# Editing a nanobody against endonuclease YhcR

The surface covered by the binder was a largely helical patch of endonuclease YhcR from Bacteroidota, where nonpolar side chains lay among lysines and arginines. The binder was a nanobody (VHH) of 123 residues. All structures and binding changes described here were computational predictions, not experimental observations.

Target sequence, possibly a single domain of the protein: MYISVKEQQILKTHLKVAKVVDGDGLIVTNLINKQEEEIRLLGIDAPELRMCGKLDQDERETHIAGQLLMKMGRMAQKFMIEVAPPETSVTIVQEIENLKDAYGRTLAYVILPDGRCLNEIMVTEGFAKPYNRFFCSELPKYQLLSNTAKIKGKRLFSILKNW

Starting nanobody: QVQLVESGGGLAKPGGSLRLSCVATGTIFKIVSMGWYRQAPGKDRELVAEIFIDGITDYADSVKGRFTISRDDAKNAVYLQMSDLKSEDTAVYYCNIFEAYRRGGRLLADNYWGQGTRVTVSS

A model of the two together, with the target as the first chain:
Amino acid sequence: MYISVKEQQILKTHLKVAKVVDGDGLIVTNLINKQEEEIRLLGIDAPELRMCGKLDQDERETHIAGQLLMKMGRMAQKFMIEVAPPETSVTIVQEIENLKDAYGRTLAYVILPDGRCLNEIMVTEGFAKPYNRFFCSELPKYQLLSNTAKIKGKRLFSILKNW
Amino acid sequence: QVQLVESGGGLAKPGGSLRLSCVATGTIFKIVSMGWYRQAPGKDRELVAEIFIDGITDYADSVKGRFTISRDDAKNAVYLQMSDLKSEDTAVYYCNIFEAYRRGGRLLADNYWGQGTRVTVSS
């Protein structure tokens, strides 16, 4: 692992995908020390897969039944598995001001072997929306990409425009 | 109001093939996914294959590479091509549709199930 001193970012290399948890989370294995780390994709939000307080809040705010939201979350998870299946080599980029969430998960952008950002792909393809509650440097870009996906009726937006 | 009509089950030998069909009729708003489940005697119903509105598919590990799910949106039909059949594939196969619909300003969802079609694989 090495650190770029450019503009308050941290790079971690030598990681591989161990498991895709849902549409905004995955587990990586550090190939050097063999430890696992749970990554929460910075700047995006995907529908929940399980009953939880967040799902109850989403139901109230959107007027969408929880079982439909969970099906949409499954769609997002399956797409991420297609794009970043287990054993995929990744690099993560963290912002110094956004290192961990309240649950101890690592907040990061996930970079695929071809150089694409997984966070950005999930938004561009309409499987996640910008997480507007906390600023990150890519958030304005994700807001524009999400609006485009919504207008085009991509993926989850083909089910409902506002989720 | 949605009715599912399955067909294509029957008896097969190991290594053989069958094609299951399911056609949905009635008032349908938006099909989010269509799928096939199966239940062997003494076991829980399990997912075999699912195809989502956007074309993404999901398969049980035990059938990957042998079964293929497809859909025909014009007919509201879903198909399961079963190849290289094994005795472990013996079960009643159920068609499933997951529908989203609006009522009273809310977006709701329901599952619909067919009555099942029996597949028996024996030497």
């Amino acid at each position: 692992m090495y650190i770029s001193v450019k503009e308050q970012q941290i790079l971690k290399t030598h990681l591989k995908v161990a498991k895709v948890v849902d549409g905004d989370g995955l587990i990586v294995t550090n190939l050097i020390n063999k430890q696992e780390e749970e990554i929460r994709l910075l700047g995006i939000d995907a529908p929940e897969l399980r009953m939880c307080g967040k799902l109850d809040q989403d139901e109230r705010e959107t007027h969408i039944a929880g079982q439909l939201l969970m099906k949409m979350g499954r769609m997002a998870q399956k797409f991420m598995i297609e794009v970043a299946p287990p054993e995929t080599s990744v690099t993560i980029v963290q912002e110094i001001e956004n290192l961990k969430d309240a649950y101890g998960r690592t907040l990061a952008y996930v970079i695929l072997p071809d150089g694409r950002c997984l966070n950005e792909i999930m938004v561009t393809e309409g499987f996640a929306k910008p997480y507007n509650r906390f600023f990150c440097s890519e958030l304005p870009k994700y807001q524009l990409l999400s609006n485009t996906a919504k207008i085009k009726g991509k993926r989850l937006f083909s089910i409902l425009k506002n989720w | 109001q949605v009715q599912l009509v399955e067909s294509g089950g029957g008896l097969a030998k190991p290594g053989g093939s069958l094609r299951l069909s399911c056609v949905a009729t009635g008032t349908i708003f938006k099909i989010v996914s269509m799928g096939w489940y199966r239940q062997a005697p003494g076991k829980d119903r399990e997912l075999v294959a699912e195809i989502f509105i956007d074309g993404i598919t999901d398969y049980a590990d035990s059938v990957k590479g042998r079964f293929t799910i497809s859909r025909d949106d014009a007919k509201n039909a879903v198909y399961l091509q079963m190849s290289d059949l094994k005795s472990e594939d013996t079960a009643v196969y159920y068609c499933n549709i997951f529908e989203a619909y609006r009522r009273g300003g809310r977006l709701l969802a329901d599952n619909y199930w067919g009555q099942g079609t029996r597949v028996t694989v024996s030497s």

Numbering runs sequentially along each chain and follows no antibody scheme. On the target, the patch comprised a helical stretch around Ile64 to Lys78, the loop residue Phe127, and the segment from Arg155 to Leu160. Each variant was made from the current lead, meaning the best design up to that point, and compared with it. Edits always refer to the binder.

## 1. A109S

Ala109 in CDR3 only grazed target Gln67 and Leu68. For the A109S variant, the predicted strength of binding persisted, and the starting design remained the current lead. Serine brushed the same residues and target Ala65, so its hydroxyl seemed to offer little at this marginal position.

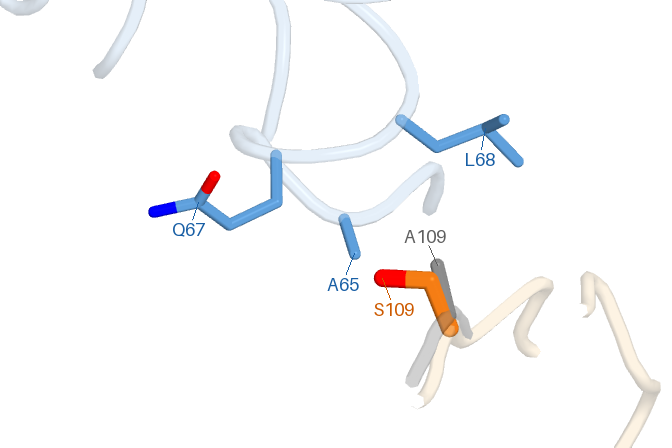
A109S beside target Ala65, Gln67 and Leu68, with the old side chain in gray, the new one in orange and target residues in blue. Dashes in these pictures mark polar contacts in a single prediction; the text follows the consensus of the predictions, so the two can differ.

## 2. I53V/I56W

In CDR2, Ile53 lightly touched target Met75, Ser158 and Ile159, while Ile56 rested against target Phe79 and Phe127. With I53V/I56W, the binder was likely on par with the current lead, and neither edit was kept.

Val53 settled against target Ser158, and Trp56 against target Met75 and Lys78. Among other rearrangements, binder Asn111 gained a hydrogen bond to target Gln67, while binder Lys30 lost one to the backbone of target Ser158. Gains and losses may have cancelled.

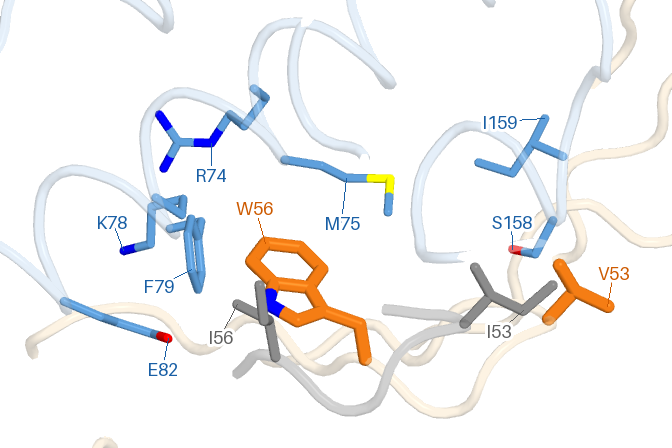
I53V/I56W with target Met75, Lys78, Phe79, Ser158 and Ile159 among the residues drawn.

## 3. D54L

Asp54 in CDR2 lay against target Arg155 and formed a salt bridge with it. D54L gave a better predicted binder and became the current lead.

Leucine kept contact with Arg155 and also reached target Met75, Phe127 and Ile159. Elsewhere, binder Ser33 gained a hydrogen bond to target Lys71, binder Val32 met target Leu68, and binder Ile56 exchanged target Phe79 for Met75. Covering a nonpolar cluster was probably worth more than the salt bridge, since a carboxylate is costly to strip of water in such surroundings.

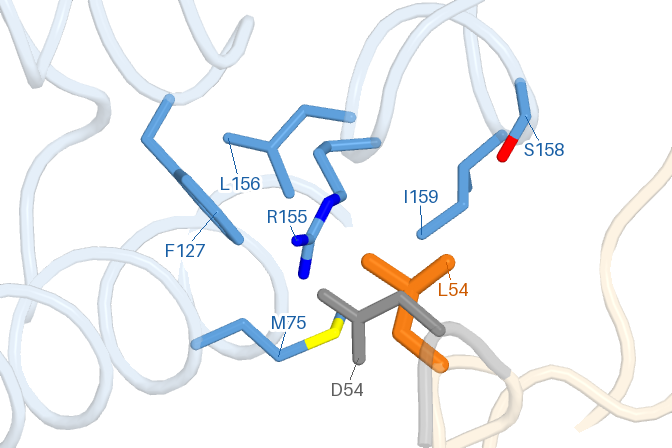
D54L among target Met75, Phe127, Arg155, Leu156, Ser158 and Ile159.

## 4. I56S

The binder was changed by I56S, replacing a CDR2 side chain that now touched target Met75, Lys78 and Phe127. Binding was predicted to be enhanced, and the edit was carried forward alongside D54L.

Serine retained only the contact with Lys78, so the contacts alone did not explain the gain. A small polar residue may have suited this spot beside a lysine, or left the loop more freedom to seat binder Leu54.

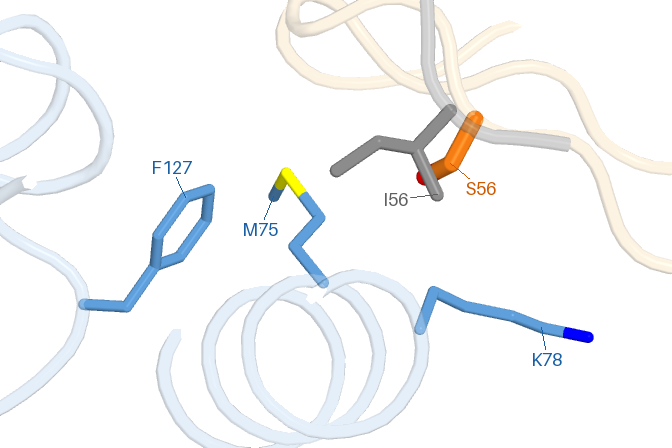
I56S beside target Met75, Lys78 and Phe127.

## 5. F98L

Phe98 in CDR3 lay across target Gln67, Leu68 and Lys71. For the F98L variant, the modelled strength of binding shrank sharply, and it was set aside.

Leucine still reached Gln67 and Lys71 but lost Leu68, and the nanobody shifted on the target. Being nonpolar was apparently not enough here; the broad, flat ring probably spanned the helix in a way leucine could not.

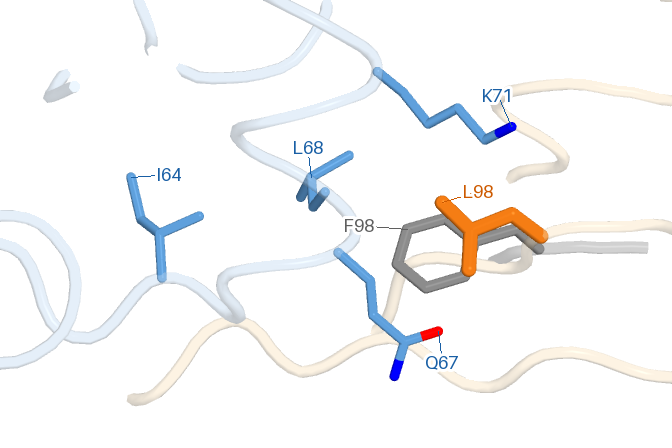
F98L against target Ile64, Gln67, Leu68 and Lys71.

## 6. S33R/L54I

Ser33 in CDR1 hydrogen-bonded to target Lys71, and Leu54 sat among target Met75, Phe127, Arg155 and Ile159. S33R/L54I was likely a far poorer binder than the current lead and was discarded.

The variant could not be placed reliably on the target, so its contacts were unknown. Arginine would bring bulk and positive charge toward Lys71, while isoleucine branches closer to the backbone than leucine and might fit the cluster less well. Either could have contributed.

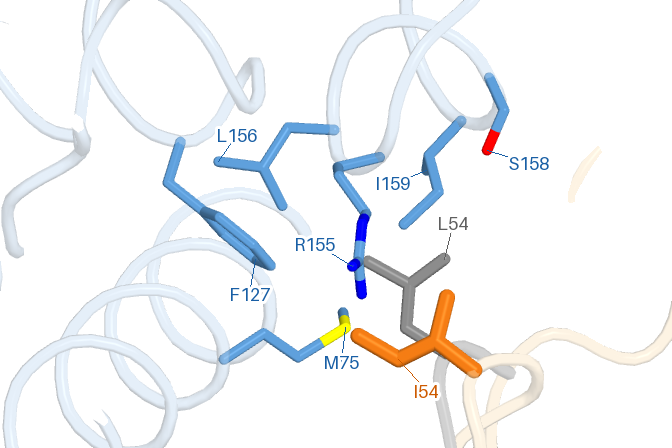
L54I, with the variant laid onto the earlier design's pose, near target Met75, Phe127, Arg155 and Ile159.

## 7. N111D

Asn111 in CDR3 made a hydrogen bond to target Gln67. N111D gave a worse predicted binder and was not kept.

Aspartate held no persistent contact with the target. Although similar in shape to asparagine, it cannot donate a side-chain hydrogen bond and is more strongly hydrated, which may have made it a poorer partner for a neutral glutamine.

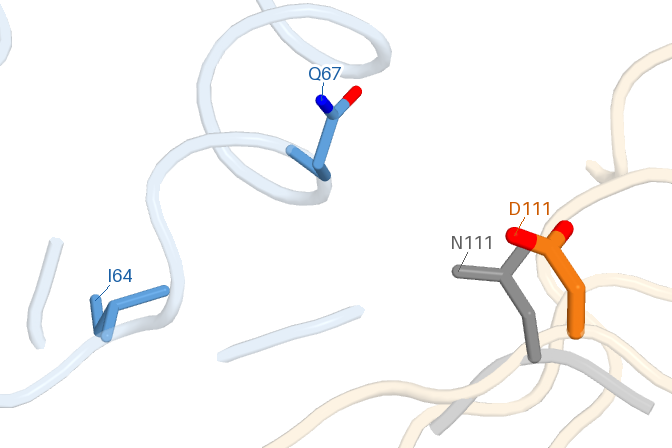
N111D near target Ile64 and Gln67.

## 8. L54D/A109P

The binder was changed by L54D/A109P, restoring aspartate where Leu54 met the target's Met75, Phe127, Arg155 and Ile159, and replacing Ala109, by now against target Ile64. Severe impairment of binding was predicted, and both edits were dropped.

No dependable arrangement of the complex emerged. The reversal presumably gave up the benefit of leucine, but earlier designs had docked with Asp54, so proline's restriction of the CDR3 backbone may have added to the loss.

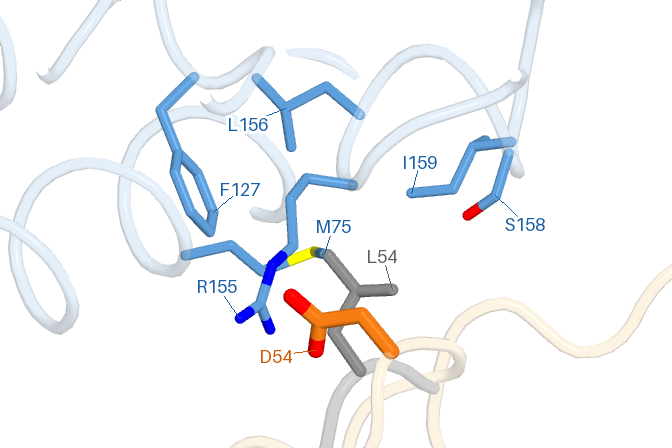
L54D among target Met75, Phe127, Arg155, Leu156, Ser158 and Ile159.

## 9. S33D/F98A

Binder Ser33 and Phe98 both engaged target Lys71, the former through a hydrogen bond and the latter while also covering Gln67 and Leu68. For the S33D/F98A variant, the expected strength of binding fell steeply, leaving the current lead unchanged.

Its position on the target was uncertain. Removing the ring was a plausible cause, given variant 5. Aspartate could in principle pair with Lys71, but its own effect could not be separated.

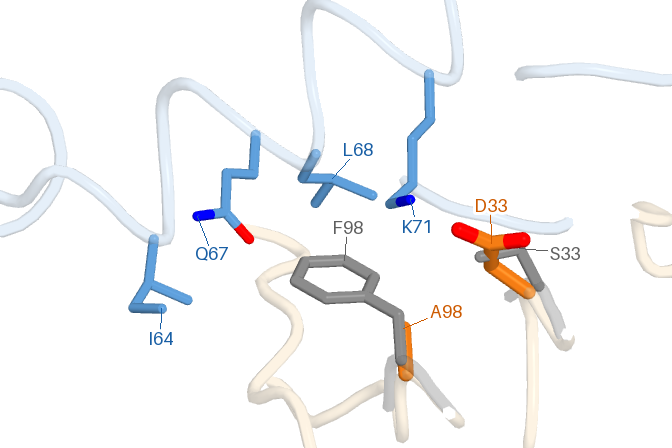
S33D/F98A, laid onto the earlier design's pose, beside target Ile64, Gln67, Leu68 and Lys71.

## 10. S56L

Ser56 touched only target Lys78. With S56L, the nanobody was likely a poorer binder than the current lead, so serine stayed.

Leucine spread over target Met75, Lys78, Phe79, Glu82 and Phe127, yet the wider contact did not pay. Together with isoleucine and tryptophan earlier, this suggested that nonpolar bulk offered no advantage here, perhaps because it crowded the loop or screened charged target groups from water.

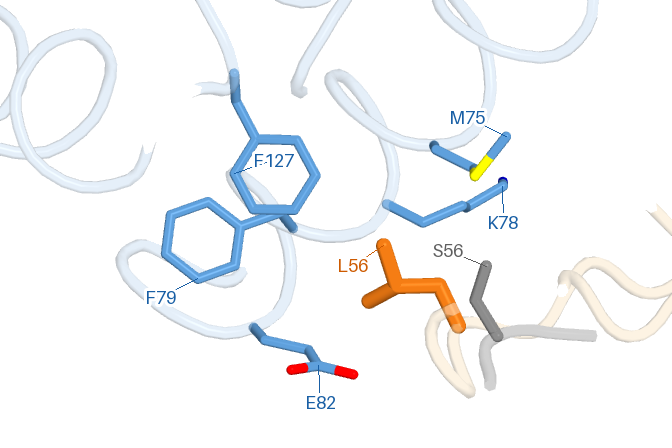
S56L among target Met75, Lys78, Phe79, Glu82 and Phe127.

## 11. K30L/E50V

Lys30 in CDR1 hydrogen-bonded to the backbone of target Ser158, and Glu50 in CDR2 formed a salt bridge with target Lys71. K30L/E50V gave a much worse predicted binder and was rejected.

The modelled complex had no trustworthy geometry. Neither replacement side chain could make the original polar interaction, and valine might have left the charge of Lys71 poorly compensated. This variant alone could not apportion the loss.

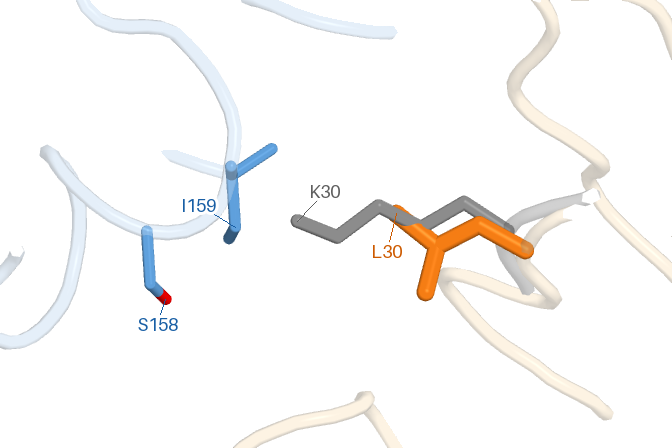
K30L, with the variant laid onto the earlier design's pose, near target Ser158 and Ile159.

## 12. V32E/F98M

The binder was changed by V32E/F98M, at positions that both touched target Leu68; Phe98 also covered target Gln67 and Lys71. A large impairment of binding was computed, and the current lead stood.

The way this variant sat on the target was unresolved. Glutamate would put a charge against a nonpolar leucine, and methionine would replace a rigid ring with a flexible chain. Both were plausible liabilities.

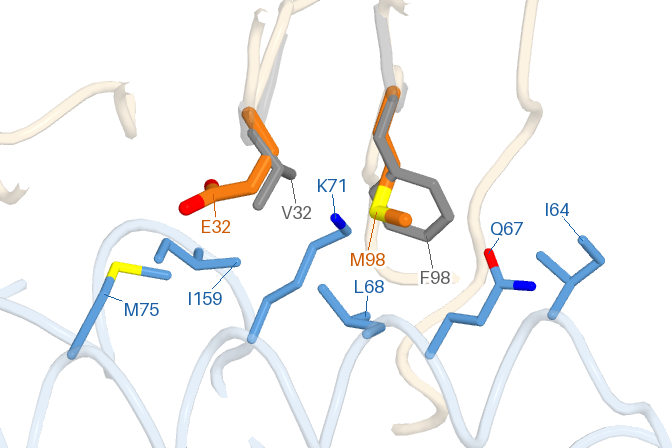
V32E/F98M, laid onto the earlier design's pose, with target Ile64, Gln67, Leu68, Lys71, Met75 and Ile159.

## 13. K30L

This edit was now made alone, replacing the lysine that bonded to the backbone of target Ser158. For the K30L variant, the predicted strength of binding shrank, and Lys30 was retained.

Leucine leaned against target Ile159, which apparently did not make up for the hydrogen bond. The loss was milder than in variant 11, suggesting that E50V had done additional harm there.

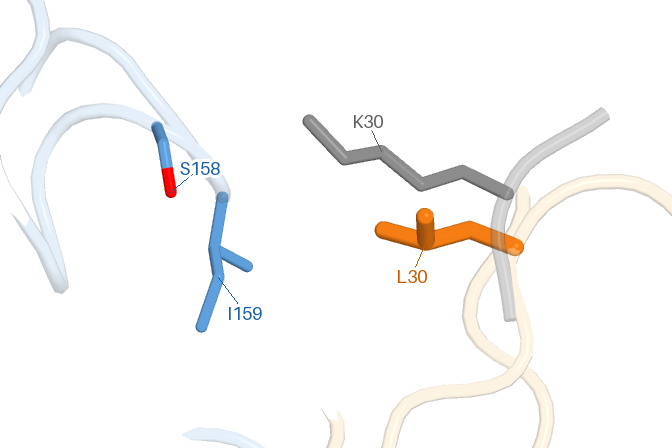
K30L beside target Ser158 and Ile159.

## 14. F52I

Phe52 in CDR2 rested on target Lys71, Arg74 and Met75. F52I made the nanobody likely a far poorer binder than the current lead and was not adopted.

No convincing placement was found. An aromatic face can lie along methionine and the long side chains of lysine and arginine, and can also attract their positive charges. The smaller, branched isoleucine probably could not fill that role.

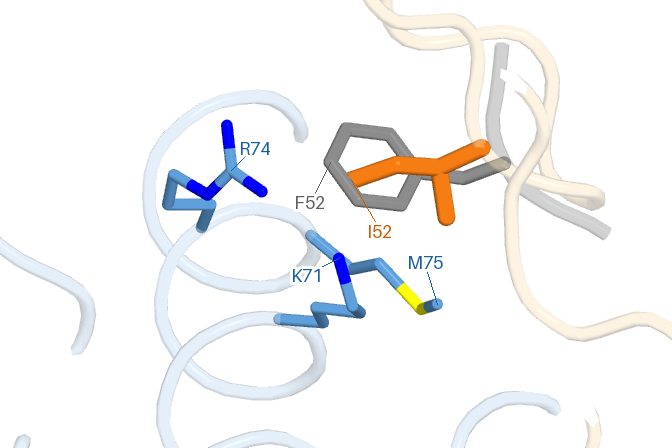
F52I beside target Lys71, Arg74 and Met75.

## 15. F98S

This edit replaced the ring spanning target Gln67, Leu68 and Lys71 with serine. F98S gave a much worse binder by prediction, and Phe98 stayed.

The variant had no well-defined position on the target. Serine offers almost none of the ring's nonpolar surface, and the result supported the inference from leucine that this site needed broad coverage.

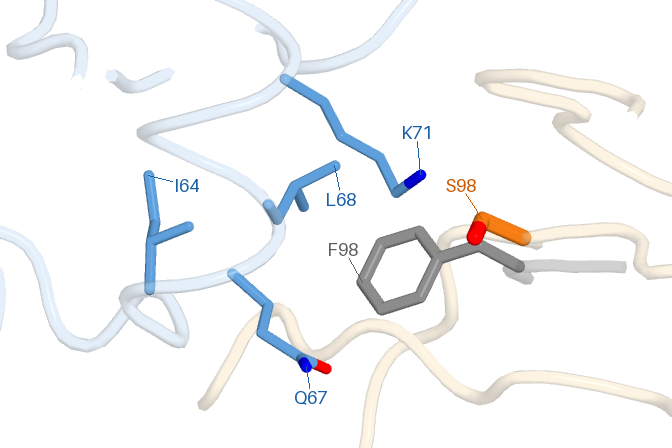
F98S beside target Ile64, Gln67, Leu68 and Lys71.

## 16. R102T/R106K

The binder was changed by R102T/R106K in CDR3, where Arg102 just skimmed target Leu160 and Arg106 made no lasting target contact. Enhancement of binding was predicted, and the variant became the current lead.

Thr102 likewise skimmed Leu160, and Lys106 remained unengaged, so the contacts did not account for the gain. Reduced positive charge near a basic surface, or altered loop conformation, might have helped. Neither edit could be credited individually.

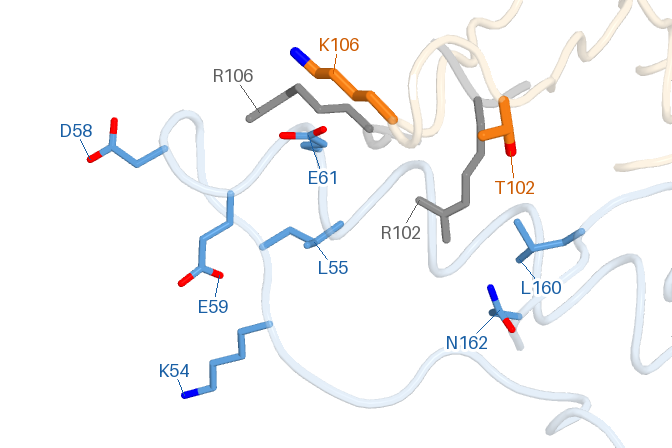
R102T/R106K with target Lys54, Leu55, Asp58, Glu59, Glu61, Leu160 and Asn162.

## 17. F98L/K106H

In the current lead, Phe98 covered target Ile64, Gln67, Leu68 and Lys71, whereas Lys106 had no stable partner. For the F98L/K106H variant, the computed strength of binding dropped greatly, and it was discarded.

Leu98 reached only Gln67 and Lys71, and His106 stayed unengaged. Binder Leu107 gained contact with target Leu160, but binder Ser33, Thr57 and Asp58 lost polar links to target Lys71, Lys78 and Arg74, respectively. The resemblance to variant 5 pointed to the missing ring, with effects apparently spreading to the other loops.

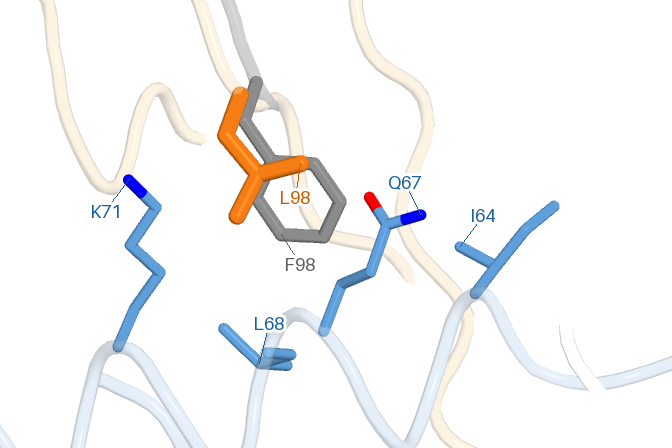
F98L against target Ile64, Gln67, Leu68 and Lys71.

## 18. K106H

This edit was made alone, at the lysine that had no regular contact with the target. With K106H, the binder was likely on par with the current lead, which was retained.

Histidine also found no steady partner. The position appeared tolerant of this exchange, strengthening the case that F98L drove the loss in variant 17.

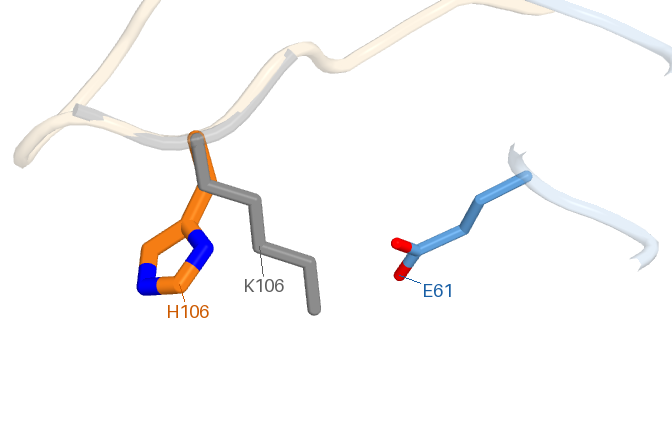
K106H with target Glu61.

## The best design

The best design came from variant 16 and carried D54L/I56S/R102T/R106K. It was predicted to bind far better than the starting nanobody, with a confidently modelled interface.

Final sequence: QVQLVESGGGLAKPGGSLRLSCVATGTIFKIVSMGWYRQAPGKDRELVAEIFILGSTDYADSVKGRFTISRDDAKNAVYLQMSDLKSEDTAVYYCNIFEAYTRGGKLLADNYWGQGTRVTVSS

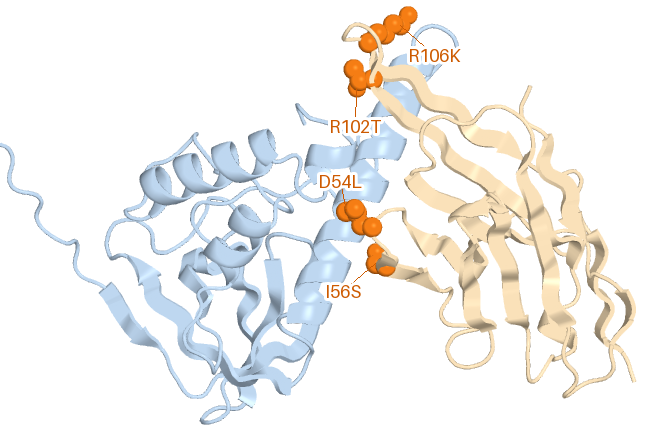
The whole final complex, with the target in pale blue, the binder in pale orange and side chains that differ from the start as orange spheres.

## What this target wants from a binder

The predictions favored aromatic rings against the target's helical stretch: binder Phe98 across Ile64, Gln67, Leu68 and Lys71, and binder Phe52 on Lys71, Arg74 and Met75. They also favored leucine over aspartate at binder position 54, facing the cluster of target Met75, Phe127, Arg155 and Ile159. Binder Val32, Ala100 and Leu107 added nonpolar contact around target Leu68, though none was tested alone.

Polar partners completed the modelled interface. Single edits supported keeping binder Lys30 for the backbone of target Ser158 and binder Asn111 for target Gln67. Binder Ser33 and Glu50 engaged target Lys71 but were edited only in combinations, and binder Asp58, never edited, paired with target Arg74 and Lys78. Binder position 56 did best with a small serine, and Thr102 with Lys106 was favored as a pair.

The predictions argued against replacing either phenylalanine with a smaller nonaromatic residue, adding nonpolar bulk at position 56, or giving up the hydrogen-bond donors at positions 30 and 111. Wider contact was not in itself a sign of stronger predicted binding: the side chain had to suit the surface it covered.